Engineer: A phenylalanine sits on a helix of MreB, the bacterial rod shape-determining protein, here from Alteromonadales, beside a largely hydrophobic stretch of loops and strands. That is the site for our 70-residue minibinder.

Target: MLKWIQKKFAPVLYVQIWEDKLKVTDIKTKQTYEDVPLLALQSTKSGKKVIAAIGKEANELTSPDIQVINPFSHPRLLFSDFHVGEKILQHAFSTFYKGKFLKLTPKTVIHPMEKTEGGLL

Starting binder: DLELDRFVDASKEFIRKNGKTREEQYKYVRGTIEGIKRIIRERGLDPNDKEYRKKFLYYYIKLILFMISN

Folding the sequences together gives this model.
Amino acid sequence: MLKWIQKKFAPVLYVQIWEDKLKVTDIKTKQTYEDVPLLALQSTKSGKKVIAAIGKEANELTSPDIQVINPFSHPRLLFSDFHVGEKILQHAFSTFYKGKFLKLTPKTVIHPMEKTEGGLL
Amino acid sequence: DLELDRFVDASKEFIRKNGKTREEQYKYVRGTIEGIKRIIRERGLDPNDKEYRKKFLYYYIKLILFMISN
């Protein structure tokens, strides 16, 4: 029963990934998230790290306490920053559920793009 | 790529049965990619070739999205 509801009403998100850009499009509504795949981690006094910014706002933070990470820029780095990639994708997807009463698991289509000059994805 | 999507689906099933923590799930995904790289090297091919890197990124993102949903 839930499979019918899930299939009919779940959003379909088209995910395009460049080295320096993440674009997520709901193909039904054409709503789009587009930003740089950056996450800024700020070290606290206790040594715990917290997320200070995601996206282009992460580039605006300059402090010795802050580390800015792009988990998609190099495949080898992905493995050391797996949680960062998760947080960036969760953030992008959350923008499609604002004001929604029912959150359905989206169907996703992933397209690593070759257009970025680095071409290393 | 039908073969890559089959592999993604098999990995999802493995994680459903065996991945009790998010850390175990991440170790599985990382270990799978490294295992595939080793096989590519054994065949005399370059695992850093951009077409393989695209497939690794596809696999990685698909599994992250699965883990977020579950």
């Amino acid at each position: 029963m839930l499979k019918w509801i899930q299939k009919k009403f779940a959003p379909v998100l088209y995910v395009q990934i460049w080295e320096d850009k993440l674009k997520v499009t709901d193909i039904k509504t054409k709503q789009t998230y587009e930003d740089v795949p950056l996450l800024a981690l700020q070290s606290t006094k206790s040594g715990k790290k917290v997320i200070a910014a995601i996206g282009k706002e992460a580039n605006e933070l300059t402090s010795p306490d802050i580390q800015v990470i792009n988990p998609f820029s190099h495949p080898r780095l992905l493995f050391s920053d797996f949680h960062v990639g998760e947080k960036i994708l969760q953030h992008a997807f959350s923008t499609f559920y604002k004001g929604k009463f029912l959150k359905l698991t989206p169907k996703t289509v992933i397209h690593p793009m070759e257009k970025t000059e680095g071409g290393l994805l | 790529d039908l073969e890559l999507d089959r592999f993604v689906d098999a990995s999802k099933e493995f994680i459903r049965k065996n991945g009790k923590t998010r850390e175990e799930q991440y170790k599985y995904v990382r270990g799978t990619i490294e295992g595939i790289k080793r096989i590519i090297r054994e065949r005399g091919l370059d695992p850093n070739d951009k077409e393989y890197r695209k497939k690794f990124l596809y696999y990685y993102i698909k599994l992250i999205l699965f883990m977020i949903s579950n």

How should I read your answers?

Analyst: Every structure and outcome reflects how a computer model sees the interface, and none is a laboratory measurement. Residues numbered above 70 are the target's; lower ones are the binder's unless I say otherwise. Each trial is compared with the template, the best design so far. The starting binder has no reliable pose.

Engineer: What does M67V, in helix 3, do?

Analyst: It is predicted to bind more tightly and becomes the template. Val67 makes no lasting contact with the target, so the contacts don't explain the gain.

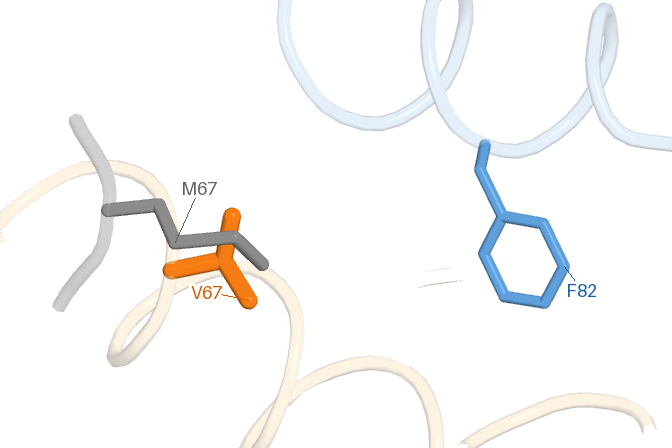
M67V near target Phe82, with the old side chain gray, the new one orange and target residues blue. Dashes in these pictures mark polar contacts in a single prediction; the description keeps to bonds found in a majority of the models.

Engineer: And Y26A/K27A/I33Q/L65M?

Analyst: Computed binding goes down. In helix 2, Tyr26 lay against Phe79, Phe82 and His83 and hydrogen-bonded to Glu86; alanine only grazes His83. Positions 27 and 33 lose contact, and Met65 misses Leu89 and Ile110. Lost hydrophobic cover is a likely cause.

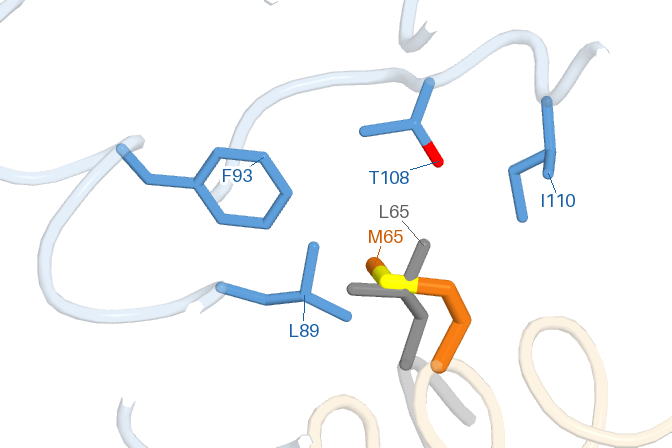
L65M with target Leu89, Phe93, Thr108 and Ile110.

Engineer: What about R30E/R53Q/K54R/F56L?

Analyst: That comes out behind in the prediction, and the pose moves. Glu30 gives up arginine's packing on Leu77 and Phe82. Salt bridges from position 53 to target Glu19 and from 54 to Glu114 disappear, perhaps loosening that end of helix 3.

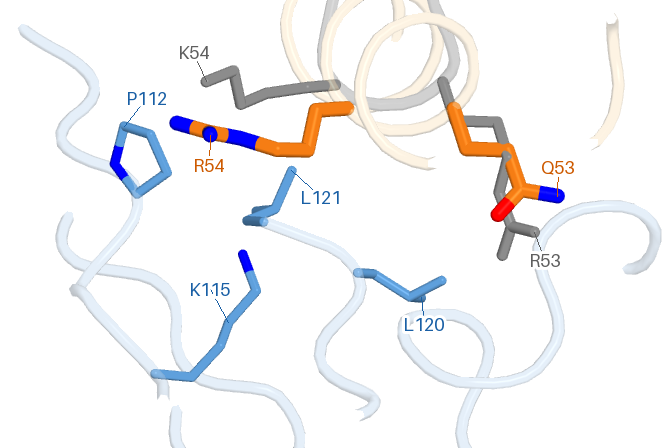
K54R and R53Q near target Pro112, Leu120 and Leu121, with the old binder laid onto the new pose.

Engineer: How does F56L/Y58K/Y60Q/I64A fare?

Analyst: It is a far poorer predicted binder, with no reliable pose. Tyr58 had covered Ile110 and Pro112, Tyr60 reached Phe72 and Phe82, and Ile64 lay against Phe82 and Leu89. Polar or small replacements probably strip too much from this greasy face.

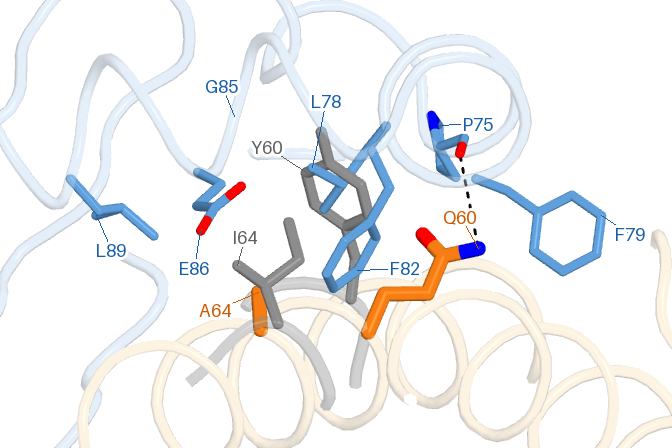
Y60Q and I64A with target Leu78, Phe79, Phe82 and Leu89.

Engineer: What happens with L65I alone?

Analyst: It is predicted to bind more weakly. Isoleucine keeps Phe93 and Thr108 but loses Leu89 and Ile110. Branching nearer the backbone may limit its reach in this template.

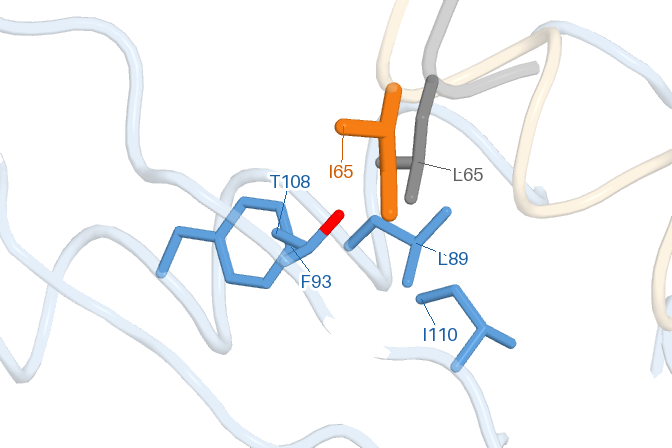
L65I with target Leu89, Phe93, Thr108 and Ile110.

Engineer: And S69F, near the end of helix 3?

Analyst: Computed binding goes up, and the mutation is carried forward. Serine only brushed Thr105, whereas phenylalanine rests on Phe93, Thr105 and Pro106. The ring presumably buries nonpolar surface that serine left open.

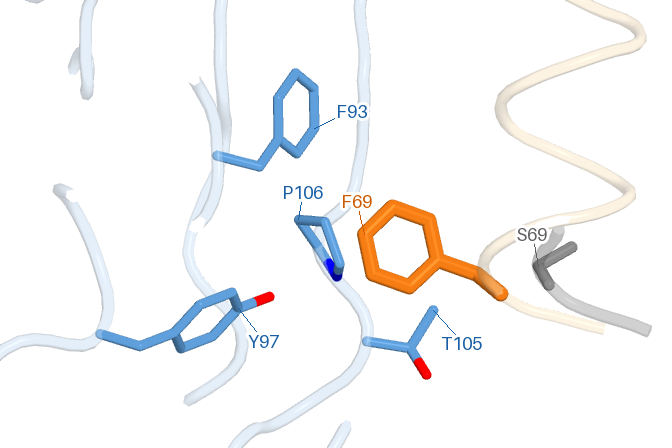
S69F with target Phe93, Tyr97, Thr105 and Pro106.

Engineer: What about I33V/L57A/K62A/L65F?

Analyst: The prediction puts it far behind. Ala57 trades leucine's contacts with target Ile17 and Phe72 for Pro112, and Ala62 hardly reaches Ile110. Phe65 keeps leucine's partners and adds target Val15, but that evidently doesn't rescue the combination.

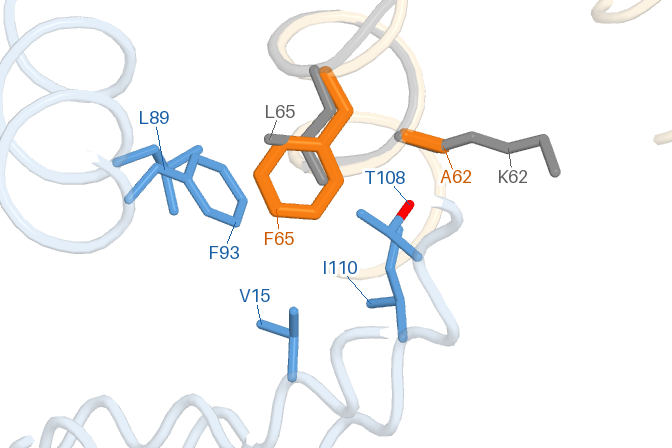
L65F and K62A with target Val15, Leu89, Phe93 and Ile110.

Engineer: How about R22M/Y60W/I61V/L65I?

Analyst: This is a better predicted binder and the new template. Trp60 keeps Phe72, Leu78 and Phe82, leaving Gly85 but adding Pro71 and Asp81. Val61 and Ile65 let go of Leu89, which Ile68 picks up, and Met22 forfeits a salt bridge to Glu86. Tryptophan's broad ring may suit the target's loop, though its effect isn't isolated.

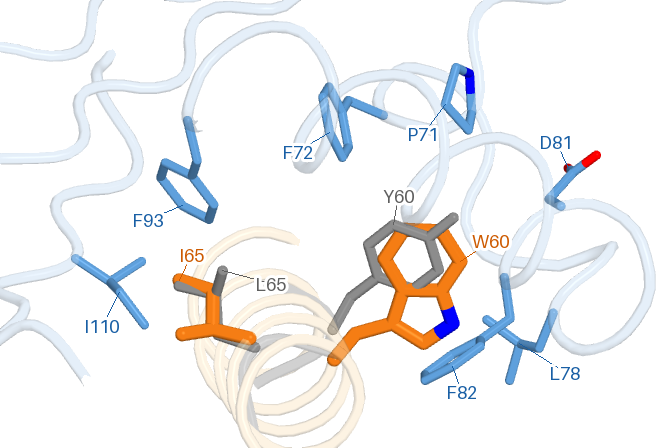
Y60W and L65I with target Pro71, Phe72, Phe82, Phe93 and Ile110.

Engineer: What does K37R/N48I/L57F/I64S do?

Analyst: Computed binding drops sharply, and no dependable pose remains. Ile64 had spanned Phe82, Gly85, Glu86 and Leu89, a patch that small, polar serine probably covers poorly. Phe57 might also crowd leucine's spot against Phe72 and Pro112.

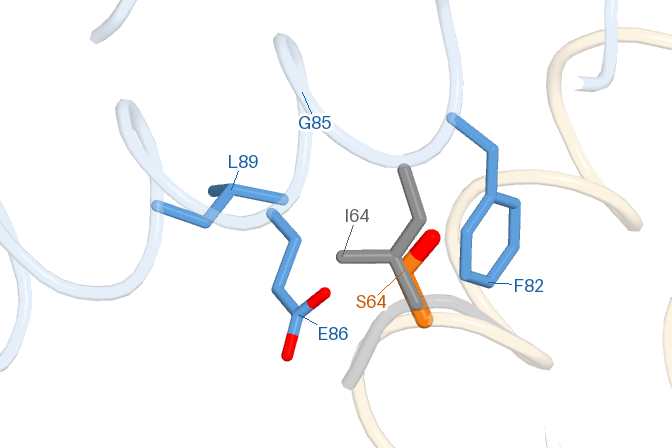
I64S with target Phe82, Gly85, Glu86 and Leu89, the variant laid onto the earlier design's pose.

Engineer: And I40L, in helix 2?

Analyst: It is predicted to bind much more weakly. Neither side chain has a steady target contact. Elsewhere, Ile33 leaves Phe82 and Arg53 loses a hydrogen bond to Phe72's backbone. The binder's internal packing may have changed, but the contacts don't settle the cause.

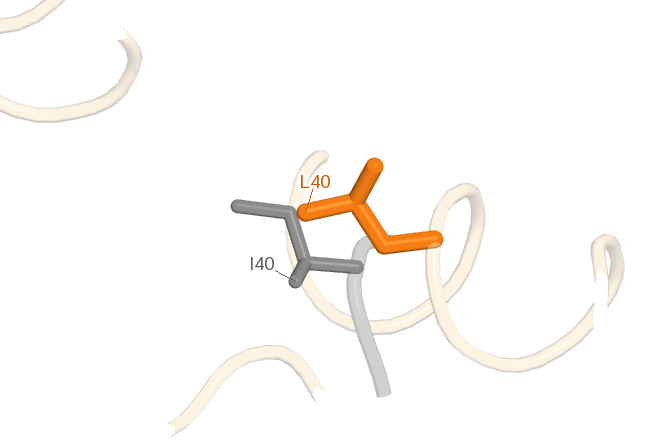
I40L, with no target residue close enough to draw.

Engineer: What about I68V?

Analyst: It comes out far behind in the prediction. Ile68 touched Glu86, Leu89, Gln90 and Phe93, while valine retains only Gln90. Being a carbon shorter apparently leaves the hydrophobic partners out of reach.

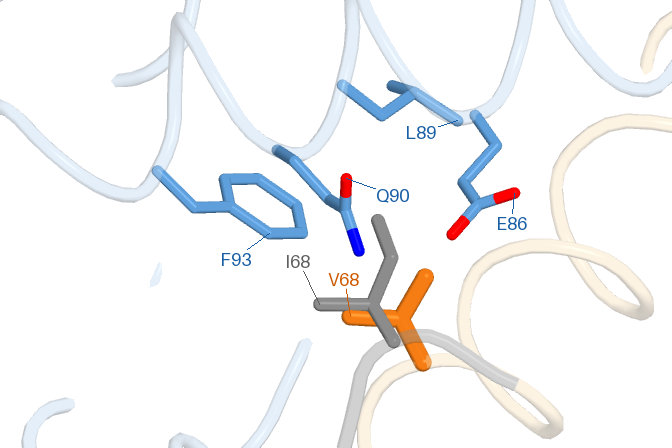
I68V with target Glu86, Leu89, Gln90 and Phe93.

Engineer: And I65L, restoring leucine?

Analyst: That makes a poorer predicted binder. Leu65 regains Leu89, but Ile68 loses Phe93. Leucine was favored over isoleucine earlier, so the preference seems to depend on the surrounding side chains.

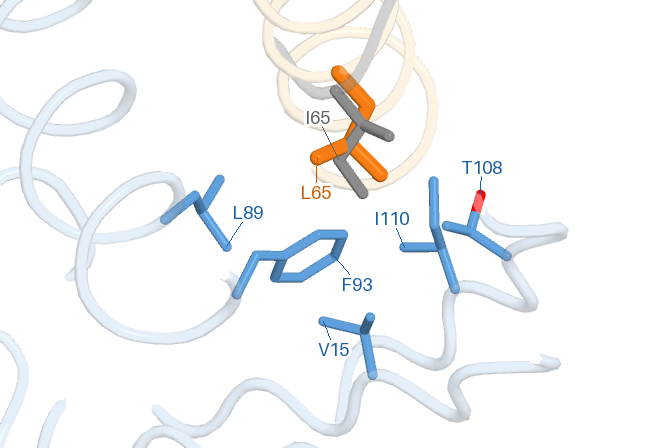
I65L with target Leu89, Phe93, Thr108 and Ile110.

Engineer: How does Y26K/N48H/V61A/I68L fare?

Analyst: Computed binding goes down a long way. Lys26 forms a salt bridge with Glu86 but loses Phe79. His48, in a loop, leaves Arg76, and Ala61 no longer reaches target Ile17 or Phe72. Leu68 keeps isoleucine's partners, so the other mutations are likelier culprits.

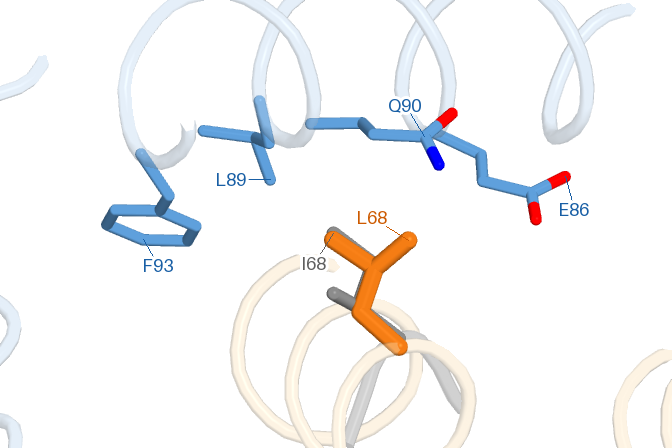
I68L with target Glu86, Leu89, Gln90 and Phe93.

Engineer: What about R30K/I33S/R53Q/I64V?

Analyst: It is predicted to bind more weakly, in a shifted pose. Gln53 loses arginine's hydrogen bonds to the backbone of Phe72 and Ser73. Positions 26, 29, 33 and 64 all come away from Phe82, and uncovering that ring may be costly.

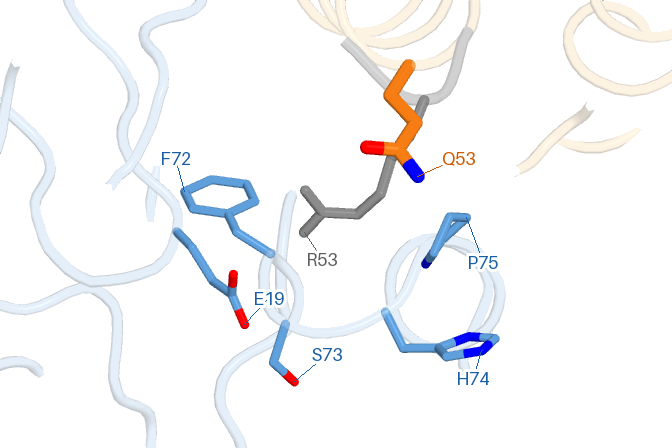
R53Q with target Glu19, Phe72, Ser73 and Pro75.

Engineer: And L57A/Y58M/K62D/I65F?

Analyst: It is a much poorer predicted binder, without a trustworthy pose. Leu57 touched Phe72 and Pro112, while Tyr58, Lys62 and Ile65 all met Ile110. Changing them together probably spoils the fit against the target's strand.

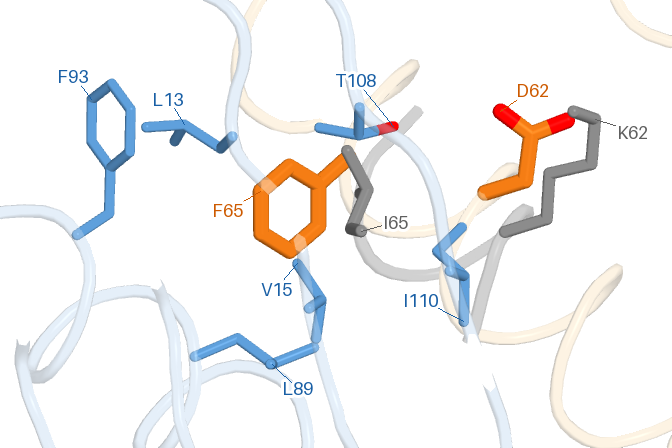
I65F and K62D with target Leu89, Phe93, Thr108 and Ile110.

Engineer: What does Y26W/K54I/K62V/I68K do?

Analyst: It lands far behind in the prediction. Trp26 loses Phe79 and the hydrogen bond to Glu86. Ile54 adds packing on target Ile17 and Trp18 but cannot form the salt bridge to Glu114. Lys68 pairs with Glu86 yet abandons Leu89 and Phe93, probably a bad exchange.

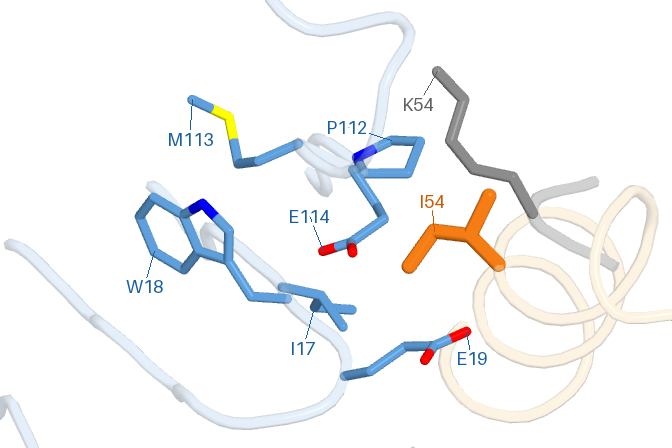
K54I with target Ile17, Trp18, Pro112 and Glu114.

Engineer: How about M22R/R30F/K54R/V67M?

Analyst: It comes out ahead in the prediction and becomes the template. Where Arg30 touched only Phe79, phenylalanine nestles among Leu77, Leu78, Phe79 and Phe82. Arg22 restores the Glu86 salt bridge, Arg54 preserves the one to Glu114, and Met67 loses valine's contact with Phe82. The new ring and charge pair plausibly help, though neither is isolated.

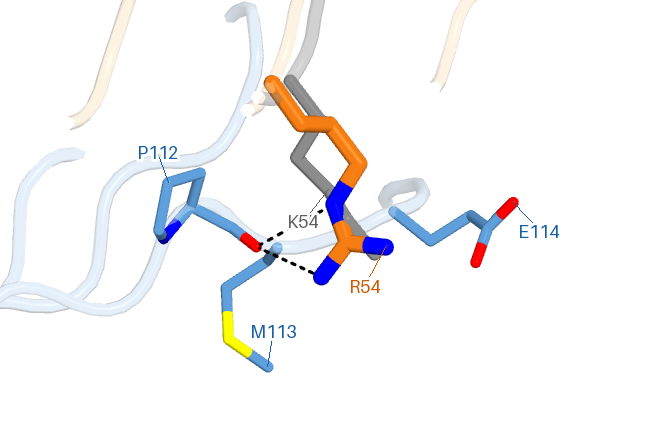
K54R with target Pro112, Met113 and Glu114.

Engineer: And R22M/F30L/N48D/R54E?

Analyst: Computed binding falls steeply. Both salt bridges go, Glu54 puts a negative charge beside Glu114, and Leu30 misses Leu78. Met22 appeared in an earlier template, so charge repulsion or the lost ring seems the likelier cause.

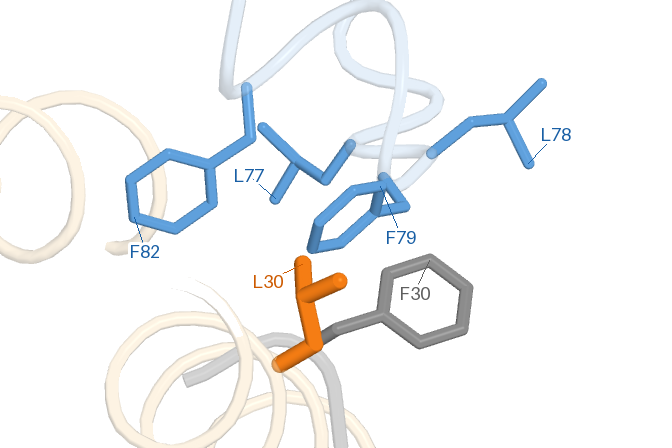
F30L with target Leu77, Leu78, Phe79 and Phe82.

Engineer: What about I68V on this template?

Analyst: Again it is predicted to bind much more weakly. Valine holds Glu86 and Gln90 but loses Leu89 and Phe93, and Ile64 slips off Phe82. That supports the idea that position 68 needs isoleucine's reach.

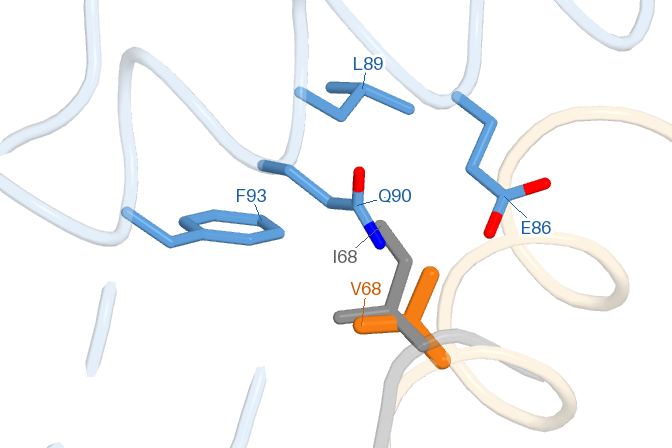
I68V with target Glu86, Leu89, Gln90 and Phe93.

Engineer: Which design is best overall?

Analyst: The template produced by M22R/R30F/K54R/V67M. It is a far better predicted binder than the start, with a confidently modelled interface. Its net mutations are R30F/K54R/Y60W/I61V/L65I/S69F.

Final binder: DLELDRFVDASKEFIRKNGKTREEQYKYVFGTIEGIKRIIRERGLDPNDKEYRRKFLYYWVKLIIFMIFN

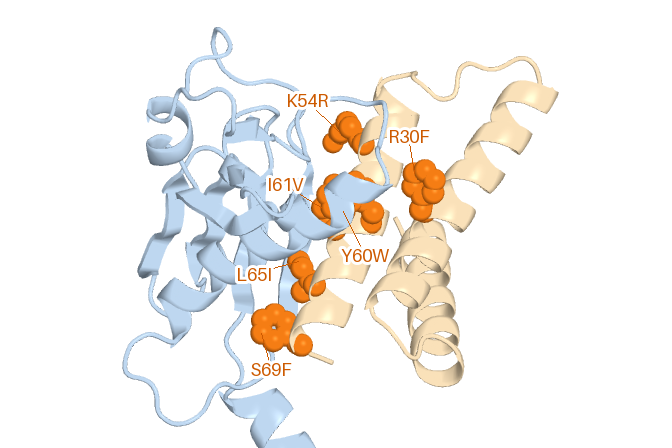
The final complex, with the target pale blue, the binder pale orange and side chains that differ from the start as orange spheres.

Engineer: So what does this target want from a binder?

Analyst: The predictions favor broad hydrophobic cover from helices 2 and 3. Aromatic rings at 26, 30 and 60 surround Phe82, with Tyr26 also hydrogen-bonding to Glu86. Leu57, Tyr58 and Val61 cover target Ile17, Ile110 and Pro112. Isoleucines at 64, 65 and 68 line the patch around Leu89 and Phe93, and Phe69 extends it toward Pro106. At the edges, positive charges at 22 and 54 pair with Glu86 and Glu114.

Single mutations support isoleucine over valine at 68, phenylalanine over serine at 69, and isoleucine over leucine at 40, away from the interface. The choice at 65 depends on context. On the weaker evidence of combined mutations, the predictions also favor avoiding small or polar side chains at 57 and 64, polar replacements at 58 and 60, and a negative charge facing Glu114.